Side-chain swaps in a minibinder against Methanofollis threonyl-tRNA synthetase

This site on threonyl-tRNA synthetase from Methanofollis mixes nonpolar helix surfaces with loops bearing acids, histidines and exposed backbone groups. A binder has to cover the greasy parts while making up for the water it strips from the polar ones. The starting design was a three-helix minibinder of 68 residues. All structures and judgments of binding here came from computation, not experiment.

Target sequence: MERDDTRKEGLIVLGCPEAPAQVSLAVHLAHGLRRSGYVPVVTGNPSARHLLAMADPEHHYIGEMLDLDRCIEDIAAGEHDYALTFVLVHRESGVSYAGTLSVVSTGRVIAVVFGKEAEVLASLIDFECEKVVAQVVHNPMPLKKAIDRVMKWDV

Starting binder: PTEEEKAETRAEVEQLFEDLKEWVKEEKDSEYTRVLLRGVLIDLIQAANNGGPVEEELVEEYVEYFLN

Here is the predicted structure of the unmutated complex.
Amino acid sequence: MERDDTRKEGLIVLGCPEAPAQVSLAVHLAHGLRRSGYVPVVTGNPSARHLLAMADPEHHYIGEMLDLDRCIEDIAAGEHDYALTFVLVHRESGVSYAGTLSVVSTGRVIAVVFGKEAEVLASLIDFECEKVVAQVVHNPMPLKKAIDRVMKWDV
Amino acid sequence: PTEEEKAETRAEVEQLFEDLKEWVKEEKDSEYTRVLLRGVLIDLIQAANNGGPVEEELVEEYVEYFLN
Repeated sequence: MERDDTRKEGLIVLGCPEAPAQVSLAVHLAHGLRRSGYVPVVTGNPSARHLLAMADPEHHYIGEMLDLDRCIEDIAAGEHDYALTFVLVHRESGVSYAGTLSVVSTGRVIAVVFGKEAEVLASLIDFECEKVVAQVVHNPMPLKKAIDRVMKWDV
Repeated sequence: PTEEEKAETRAEVEQLFEDLKEWVKEEKDSEYTRVLLRGVLIDLIQAANNGGPVEEELVEEYVEYFLN
């Protein structure tokens, strides 16, 4: 067991704020990260972060939130490192973030691909990147189950 | 959106509510239950508002509905 700064950090990269099911999915990821011994850190644009903060106003699962561009720049510059990163992919911009993070991150990167066009978006991830894919728009429950299976959180 | 698209969305949301009610009966972590429900309801309200503001009081009202 590695013991450096006491805790591992898990990053959740939010997509556009108009992504249906995104807030509930991010809550699930933060909960699973905490149960797995990670400290969740969220990044995304201000509107996406605001909606997520509204779900967890007492900070039971989500505490630190970072500006998206600054977070990516810090990782790319080697100034910060995340042991585990979930990239929420609902649009092509999410594919771009997954691609960048797959190259610059030293930890595990998982693209969580969802929405009506999830299969098309998954096909655009033609670089080496672990994926969880579900064609859901408003109902996050199938994707929640798929994540639990991949992460072994359903035990 | 077309009438077909509206019907598909309604069916998916109806299924979501059925799944949620079943999940709430089975999930024992009350803090996690509340936070996840808020997340789902925020997502649905935002979609219904076409990305407009989400009122916190409305979210809490719906959470209490599902839990009571």

Each variant was built on the best design so far, called the template, and compared with it. Swapped residues always belong to the binder.

Variant 1 put glutamine in place of Leu16 on helix 1 and tyrosine in place of Glu31 on helix 2. The leucine had rested on target Asn139 and Pro140, and the glutamate had hydrogen-bonded to target His60. The pair was predicted to be strongly deleterious. Both new residues found hydrogen bonds, but binder Glu12 lost its bonds to the backbone of target His138 and Asn139. Gln16, now bonded to that backbone, may have competed with it.

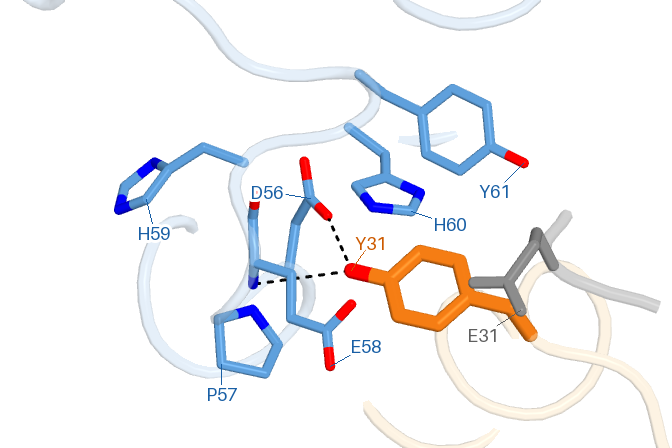
Tyrosine (orange) in place of Glu31 (gray), with target residues including Asp56, His60 and Tyr61 in blue. Only one of the repeated predictions is pictured each time, with dashes for its possible hydrogen bonds; only those that persist from model to model count as bonds in the text.

Variant 2 had phenylalanine in place of Leu36 and valine in place of Ile42, both on helix 2. Leu36 had touched target Ser24, Val27 and Lys144, and Ile42 target Leu51, Met54 and Ala55. This was predicted to be beneficial, and it became the template. The ring kept the leucine's partners and added target His28 and Met141, while valine settled against target Val23 and Leu51. Fuller packing at position 36 was a plausible cause, though neither swap was tried alone.

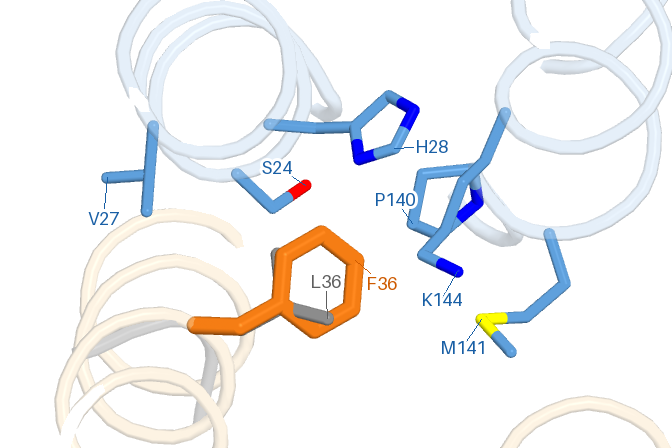
Phenylalanine in place of Leu36, among target Ser24, Val27, His28, Met141 and Lys144.

Variant 3 tried tyrosine in place of Glu12, a helix 1 residue hydrogen-bonded to the backbone of target Val137, His138 and Asn139. The swap was predicted to be strongly deleterious. Tyrosine still bonded to all three but packed only against His138, and binder Val13 and Leu16 lost contacts nearby. The loop probably accommodated a compact carboxylate better than a bulky ring.

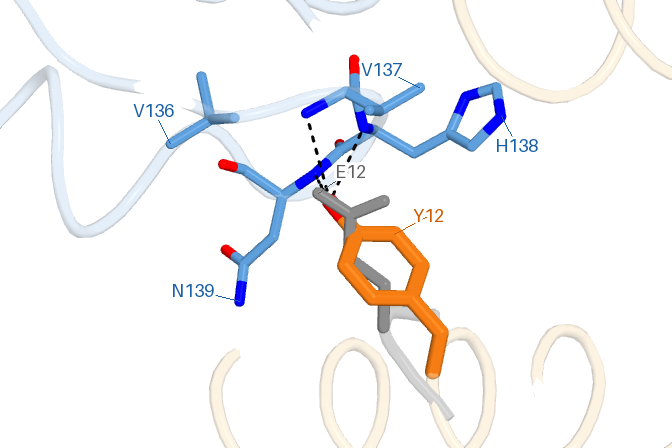
Tyrosine in place of Glu12, beside target Val136 through Asn139.

Variant 4 combined arginine in place of Gln15, aspartate in place of Val35 and threonine in place of Asp43. Gln15 had only grazed the target. On helix 2, Val35 had lain against target Val27, Asp56 and Tyr61, and Asp43 had bonded to the backbone of target Gln22, Val23 and Ser24. The set was predicted to be highly deleterious. Threonine traded that network for a bond to the backbone of target Pro20, and Asp35 brought a like charge near target Asp56. Either could have been costly.

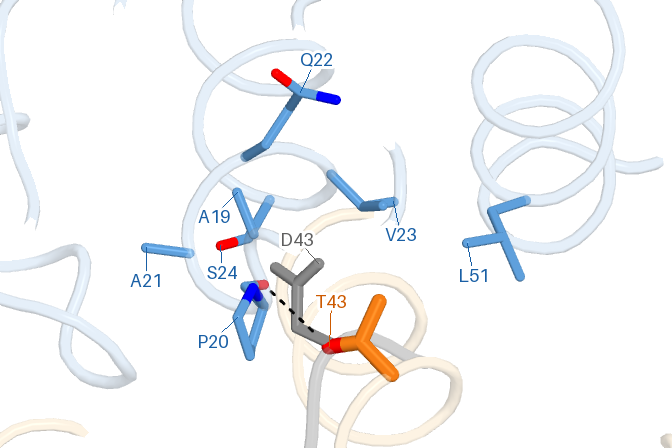
Threonine in place of Asp43, with target Pro20, Gln22, Val23 and Ser24.

Variant 5 carried methionine in place of Leu20, arginine in place of Glu31 and lysine in place of Val35. Leu20 had skimmed target Met141, Glu31 had bonded to target His60 and Tyr61, and Val35 had reached target Val27. The predicted effect was deleterious. Lys35 formed salt bridges with target Asp56 and Glu58, but these apparently could not repay the lost hydrogen bonds at position 31 and the lost packing on Val27.

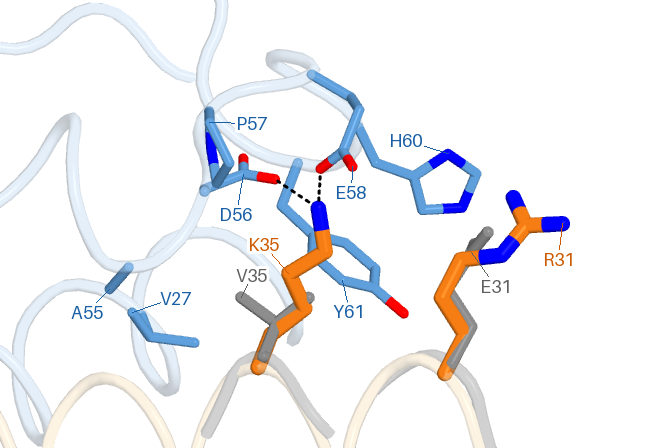
Lysine in place of Val35 and arginine in place of Glu31, near target Asp56, Glu58 and His60.

Variant 6 put proline in place of Glu5, which had formed a salt bridge from helix 1 to target Lys116. It was predicted to be deleterious. Proline made no lasting contact and, lacking a backbone amide hydrogen, may also have unsettled the helix.

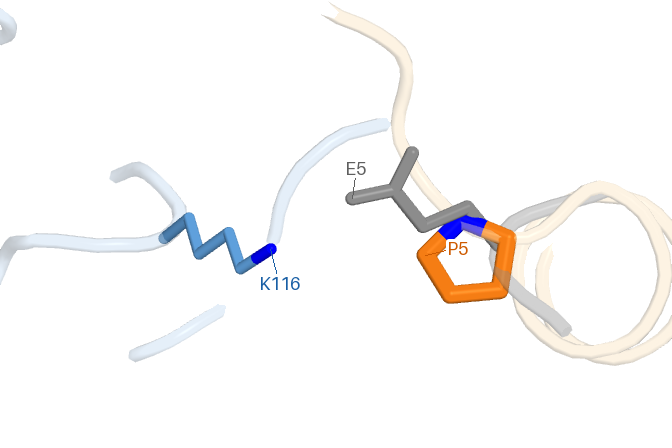
Proline in place of Glu5, with target Lys116.

In variant 7, alanine stood in place of Leu16, the partner of target Asn139 and Pro140. The change was predicted to be deleterious. Alanine touched only target His138, and binder Glu12 lost backbone bonds, as it had in variant 1. Leucine thus seemed to help seat helix 1 on this loop.

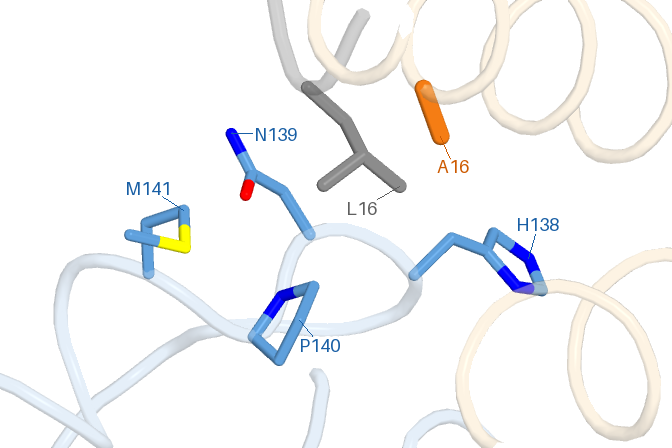
Alanine in place of Leu16, beside target His138, Asn139 and Pro140.

Variant 8 had alanine in place of Gly39, which had brushed the target from helix 2, and glycine in place of Pro53, a loop residue with no persistent contact. Together they were predicted to be neutral, and the template stayed. The new methyl group met target Val23, Ser24 and Val27, while binder Gln46 lost its bond to target Pro17, so gains and losses may have cancelled.

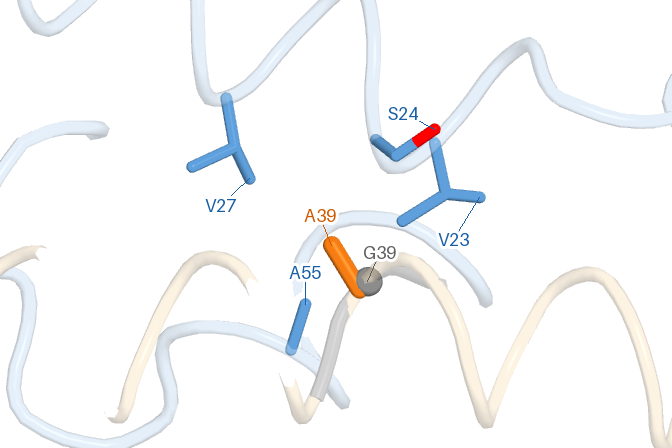
Alanine in place of Gly39, with target Val23, Ser24, Val27 and Ala55.

Variant 9 brought isoleucine in place of Leu20, histidine in place of Phe36 and tyrosine in place of Gln46. Leu20 had been marginal, Phe36 had bridged two target helices, and Gln46 had bonded to the backbone of target Pro17. The combination was predicted to be strongly deleterious. Tyr46 kept that bond, but Ile20 made no stable contact, His36 missed target His28 and Met141, and binder Glu12 lost part of its hold. A smaller, polar ring likely suited position 36 poorly.

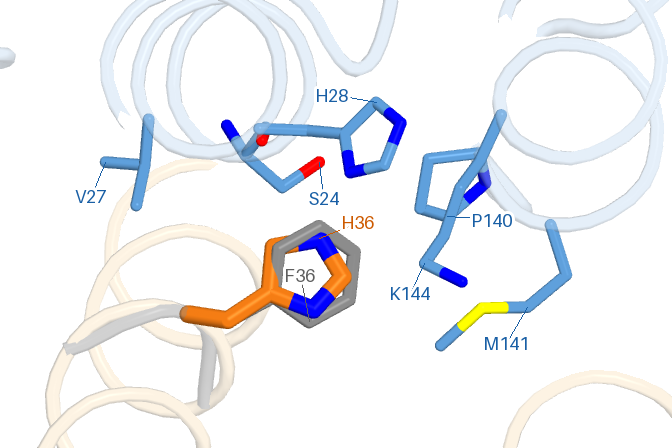
Histidine in place of Phe36, among target Ser24, Val27, His28 and Met141.

Variant 10 placed asparagine in place of Tyr32, phenylalanine in place of Val35 and tyrosine in place of Asp43, all on helix 2. Tyr32 had bonded to target His28 and Tyr61, Val35 had touched target Val27, and Asp43 had held target Gln22 through Ser24. This was predicted to be deleterious. Those contacts vanished, and Tyr43 turned toward target His138. As in variant 4, the loss of a carboxylate capping the target helix probably contributed.

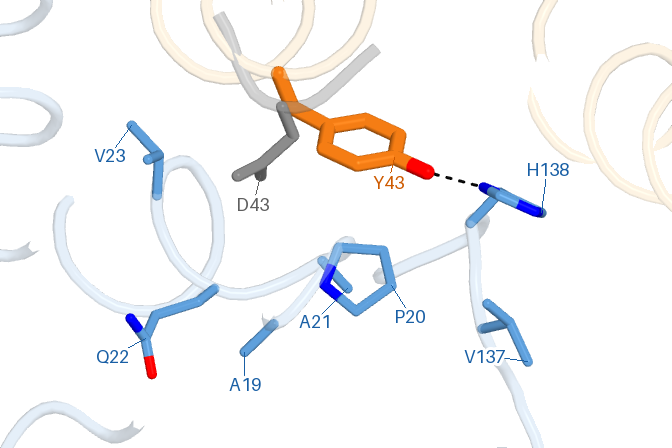
Tyrosine in place of Asp43, with target Pro20, Gln22, Val23 and His138.

Variant 11 had asparagine in place of Asp29, phenylalanine in place of Tyr32 and lysine in place of Gly39. Asp29, in a loop, and Gly39 had made only glancing contacts, whereas Tyr32 had bonded to target His28. The prediction was strongly deleterious. Phe32 packed against His28 without the bond, Lys39 pressed on target Val23, Ser24 and Ala55, and binder Glu31 lost its bond to target His60. Crowding at position 39 and the missing hydroxyl were both possible causes.

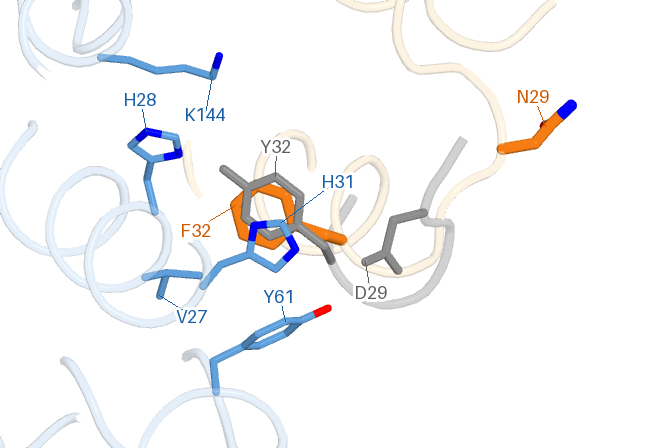
Phenylalanine in place of Tyr32 and asparagine in place of Asp29, near target His28, His31 and Tyr61.

Variant 12 put valine in place of Asp19 and tyrosine in place of Trp23 on helix 1. Both had touched target Met141, with Asp19 also bonding to target Asn139 and Trp23 leaning on target Lys144. The pair was predicted to be deleterious. Valine kept the methionine contact but could not hydrogen-bond, and tyrosine scarcely reached the target, suggesting that the bond, the larger ring or both mattered.

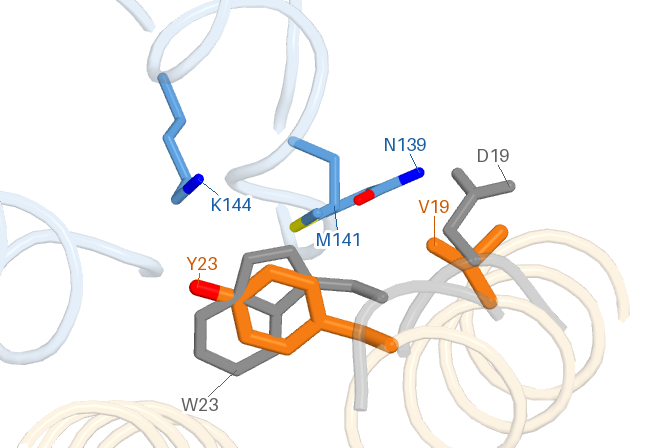
Tyrosine in place of Trp23 and valine in place of Asp19, with target Asn139, Met141 and Lys144.

Variant 13 introduced arginine in place of Glu14, isoleucine in place of Val42 and histidine in place of Gln46. Glu14 had lain outside the interface, Val42 had touched target Val23 and Leu51, and Gln46 had bonded to target Pro17. The set was predicted to be beneficial and was carried forward. Arg14 found no partner, the restored isoleucine regained target Met54 and Ala55, and His46 kept the backbone bond while also lying against Pro17. The added packing was the likeliest explanation, though no swap was isolated.

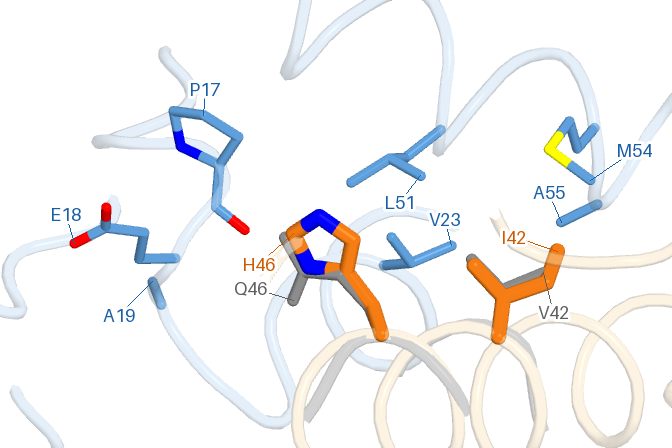
Isoleucine in place of Val42 and histidine in place of Gln46, with target Pro17, Leu51, Met54 and Ala55.

Variant 14 had only glycine in place of Pro53, which lacked a regular target partner. It was predicted to be deleterious. Contacts did not explain this, though glycine may have loosened the loop. In variant 8, the accompanying alanine or the different template could have masked such a cost.

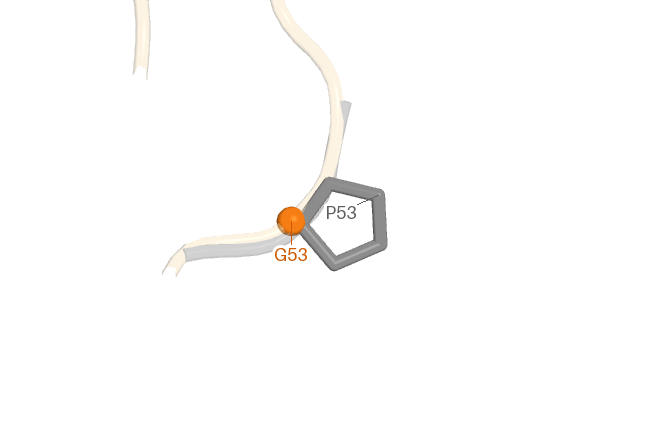
Glycine in place of Pro53, with no target residue close enough to show.

Variant 15 used glutamate in place of Asp19, the partner of target Asn139 and Met141, and glutamate in place of Lys28, a loop residue off the interface. It was predicted to be neutral and was not kept. Glu19 preserved both contacts and added a salt bridge to target Lys145, perhaps worth little because water competes for surface charges.

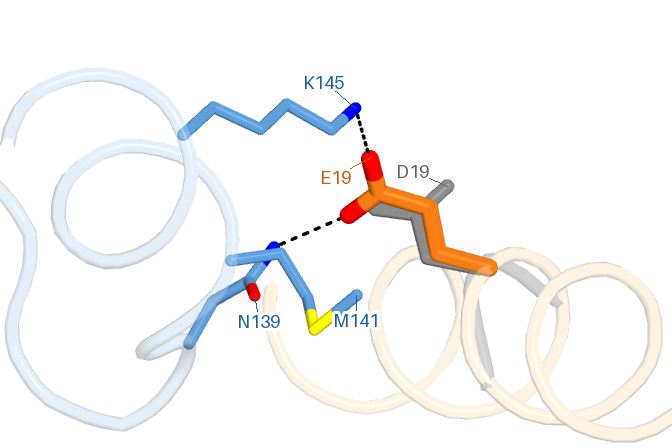
Glutamate in place of Asp19, with target Asn139, Met141 and Lys145.

Variant 16 carried tyrosine in place of Arg38, leucine in place of Gly39 and lysine in place of His46. Arg38 and His46 had bonded to the backbone of target Ala55 and Pro17, respectively, while Gly39 had hardly made contact. The swaps were predicted to be deleterious. Tyr38 and Lys46 both disengaged, and Leu39 met target Val23, Ser24, Val27 and Ala55. The lost bonds, or bulk at position 39, may have outweighed that packing.

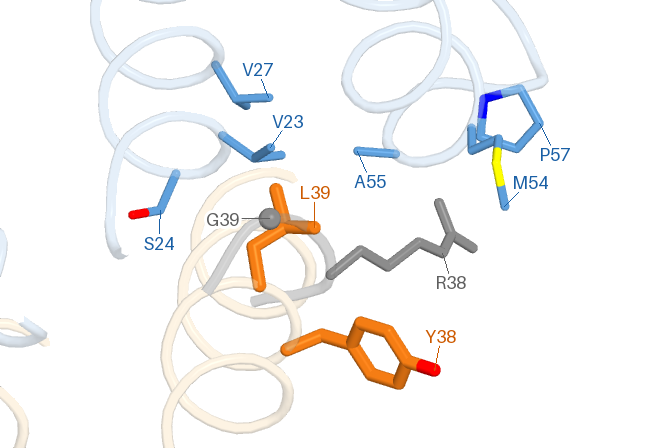
Leucine in place of Gly39 and tyrosine in place of Arg38, near target Val23, Val27 and Ala55.

Variant 17 put tyrosine in place of Asp29, which in this template hydrogen-bonded to target His31. The swap was predicted to be deleterious. Tyrosine found no stable partner, so the missing bond was the probable cost.

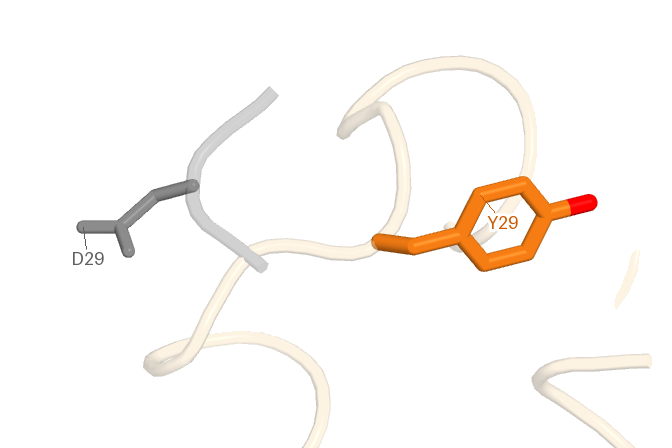
Tyrosine in place of Asp29, with the old binder overlaid on the new pose and no target residue near enough to draw.

Variant 18 had phenylalanine in place of Tyr62, a helix 3 residue without sustained target contact. It was predicted to be beneficial and became the template. Phe62 also stayed off the target, but binder Glu8 took over from Glu5 at target Lys116, and binder Thr9 and Leu20 gained packing while Val40 and Leu44 lost some. Direct contacts did not explain the gain, which may have reflected a small shift among the helices.

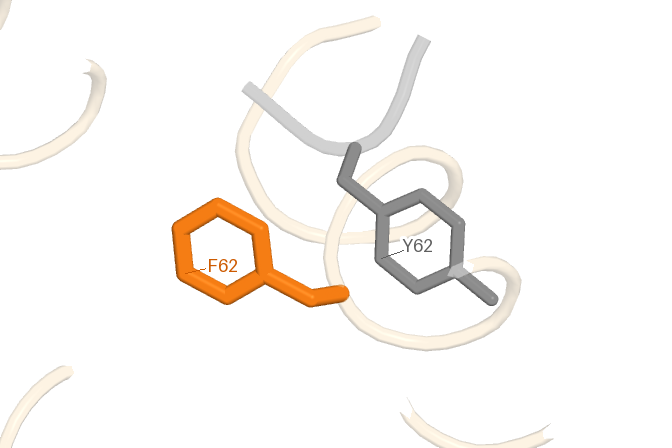
Phenylalanine in place of Tyr62, with the old binder overlaid on the new pose and no target residue in drawing range.

Variant 18 was the best design overall, predicted to be far better than the start, with a confidently modelled interface. It retained Arg14, Phe36, His46 and Phe62, and position 42 had returned to isoleucine.

Final binder: PTEEEKAETRAEVRQLFEDLKEWVKEEKDSEYTRVFLRGVLIDLIHAANNGGPVEEELVEEFVEYFLN

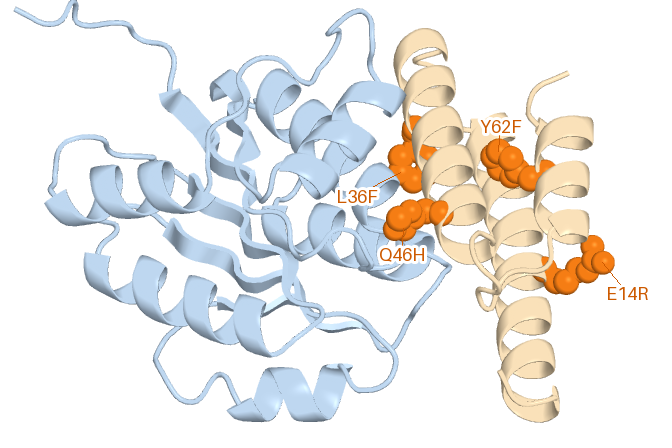
The final complex, with the target pale blue, the binder pale orange and side chains that differ from the start as orange spheres.

The predictions favored a binder with two acidic anchors on target backbone: Glu12 at the loop from Val137 to Asn139, and Asp43 at the helix start from Gln22 to Ser24. Around these they favored nonpolar packing by binder Leu16, Val35 and Ile42, with large aromatic rings at 23 and 36 against target Met141 and Lys144. At the rim they favored hydrogen bonds from an acid at binder position 19 and from Asp29, Glu31, Tyr32 and His46, plus a glutamate near target Lys116. Away from the interface, they preferred Pro53 and Phe62.

Many of these preferences rested on swaps made in groups. Within that limit, the predictions argued against replacing either anchor, shortening Leu16, putting charge at 35 or a polar ring at 36, and going beyond the size of alanine at 39. They did not favor new salt bridges bought with existing packing and hydrogen bonds.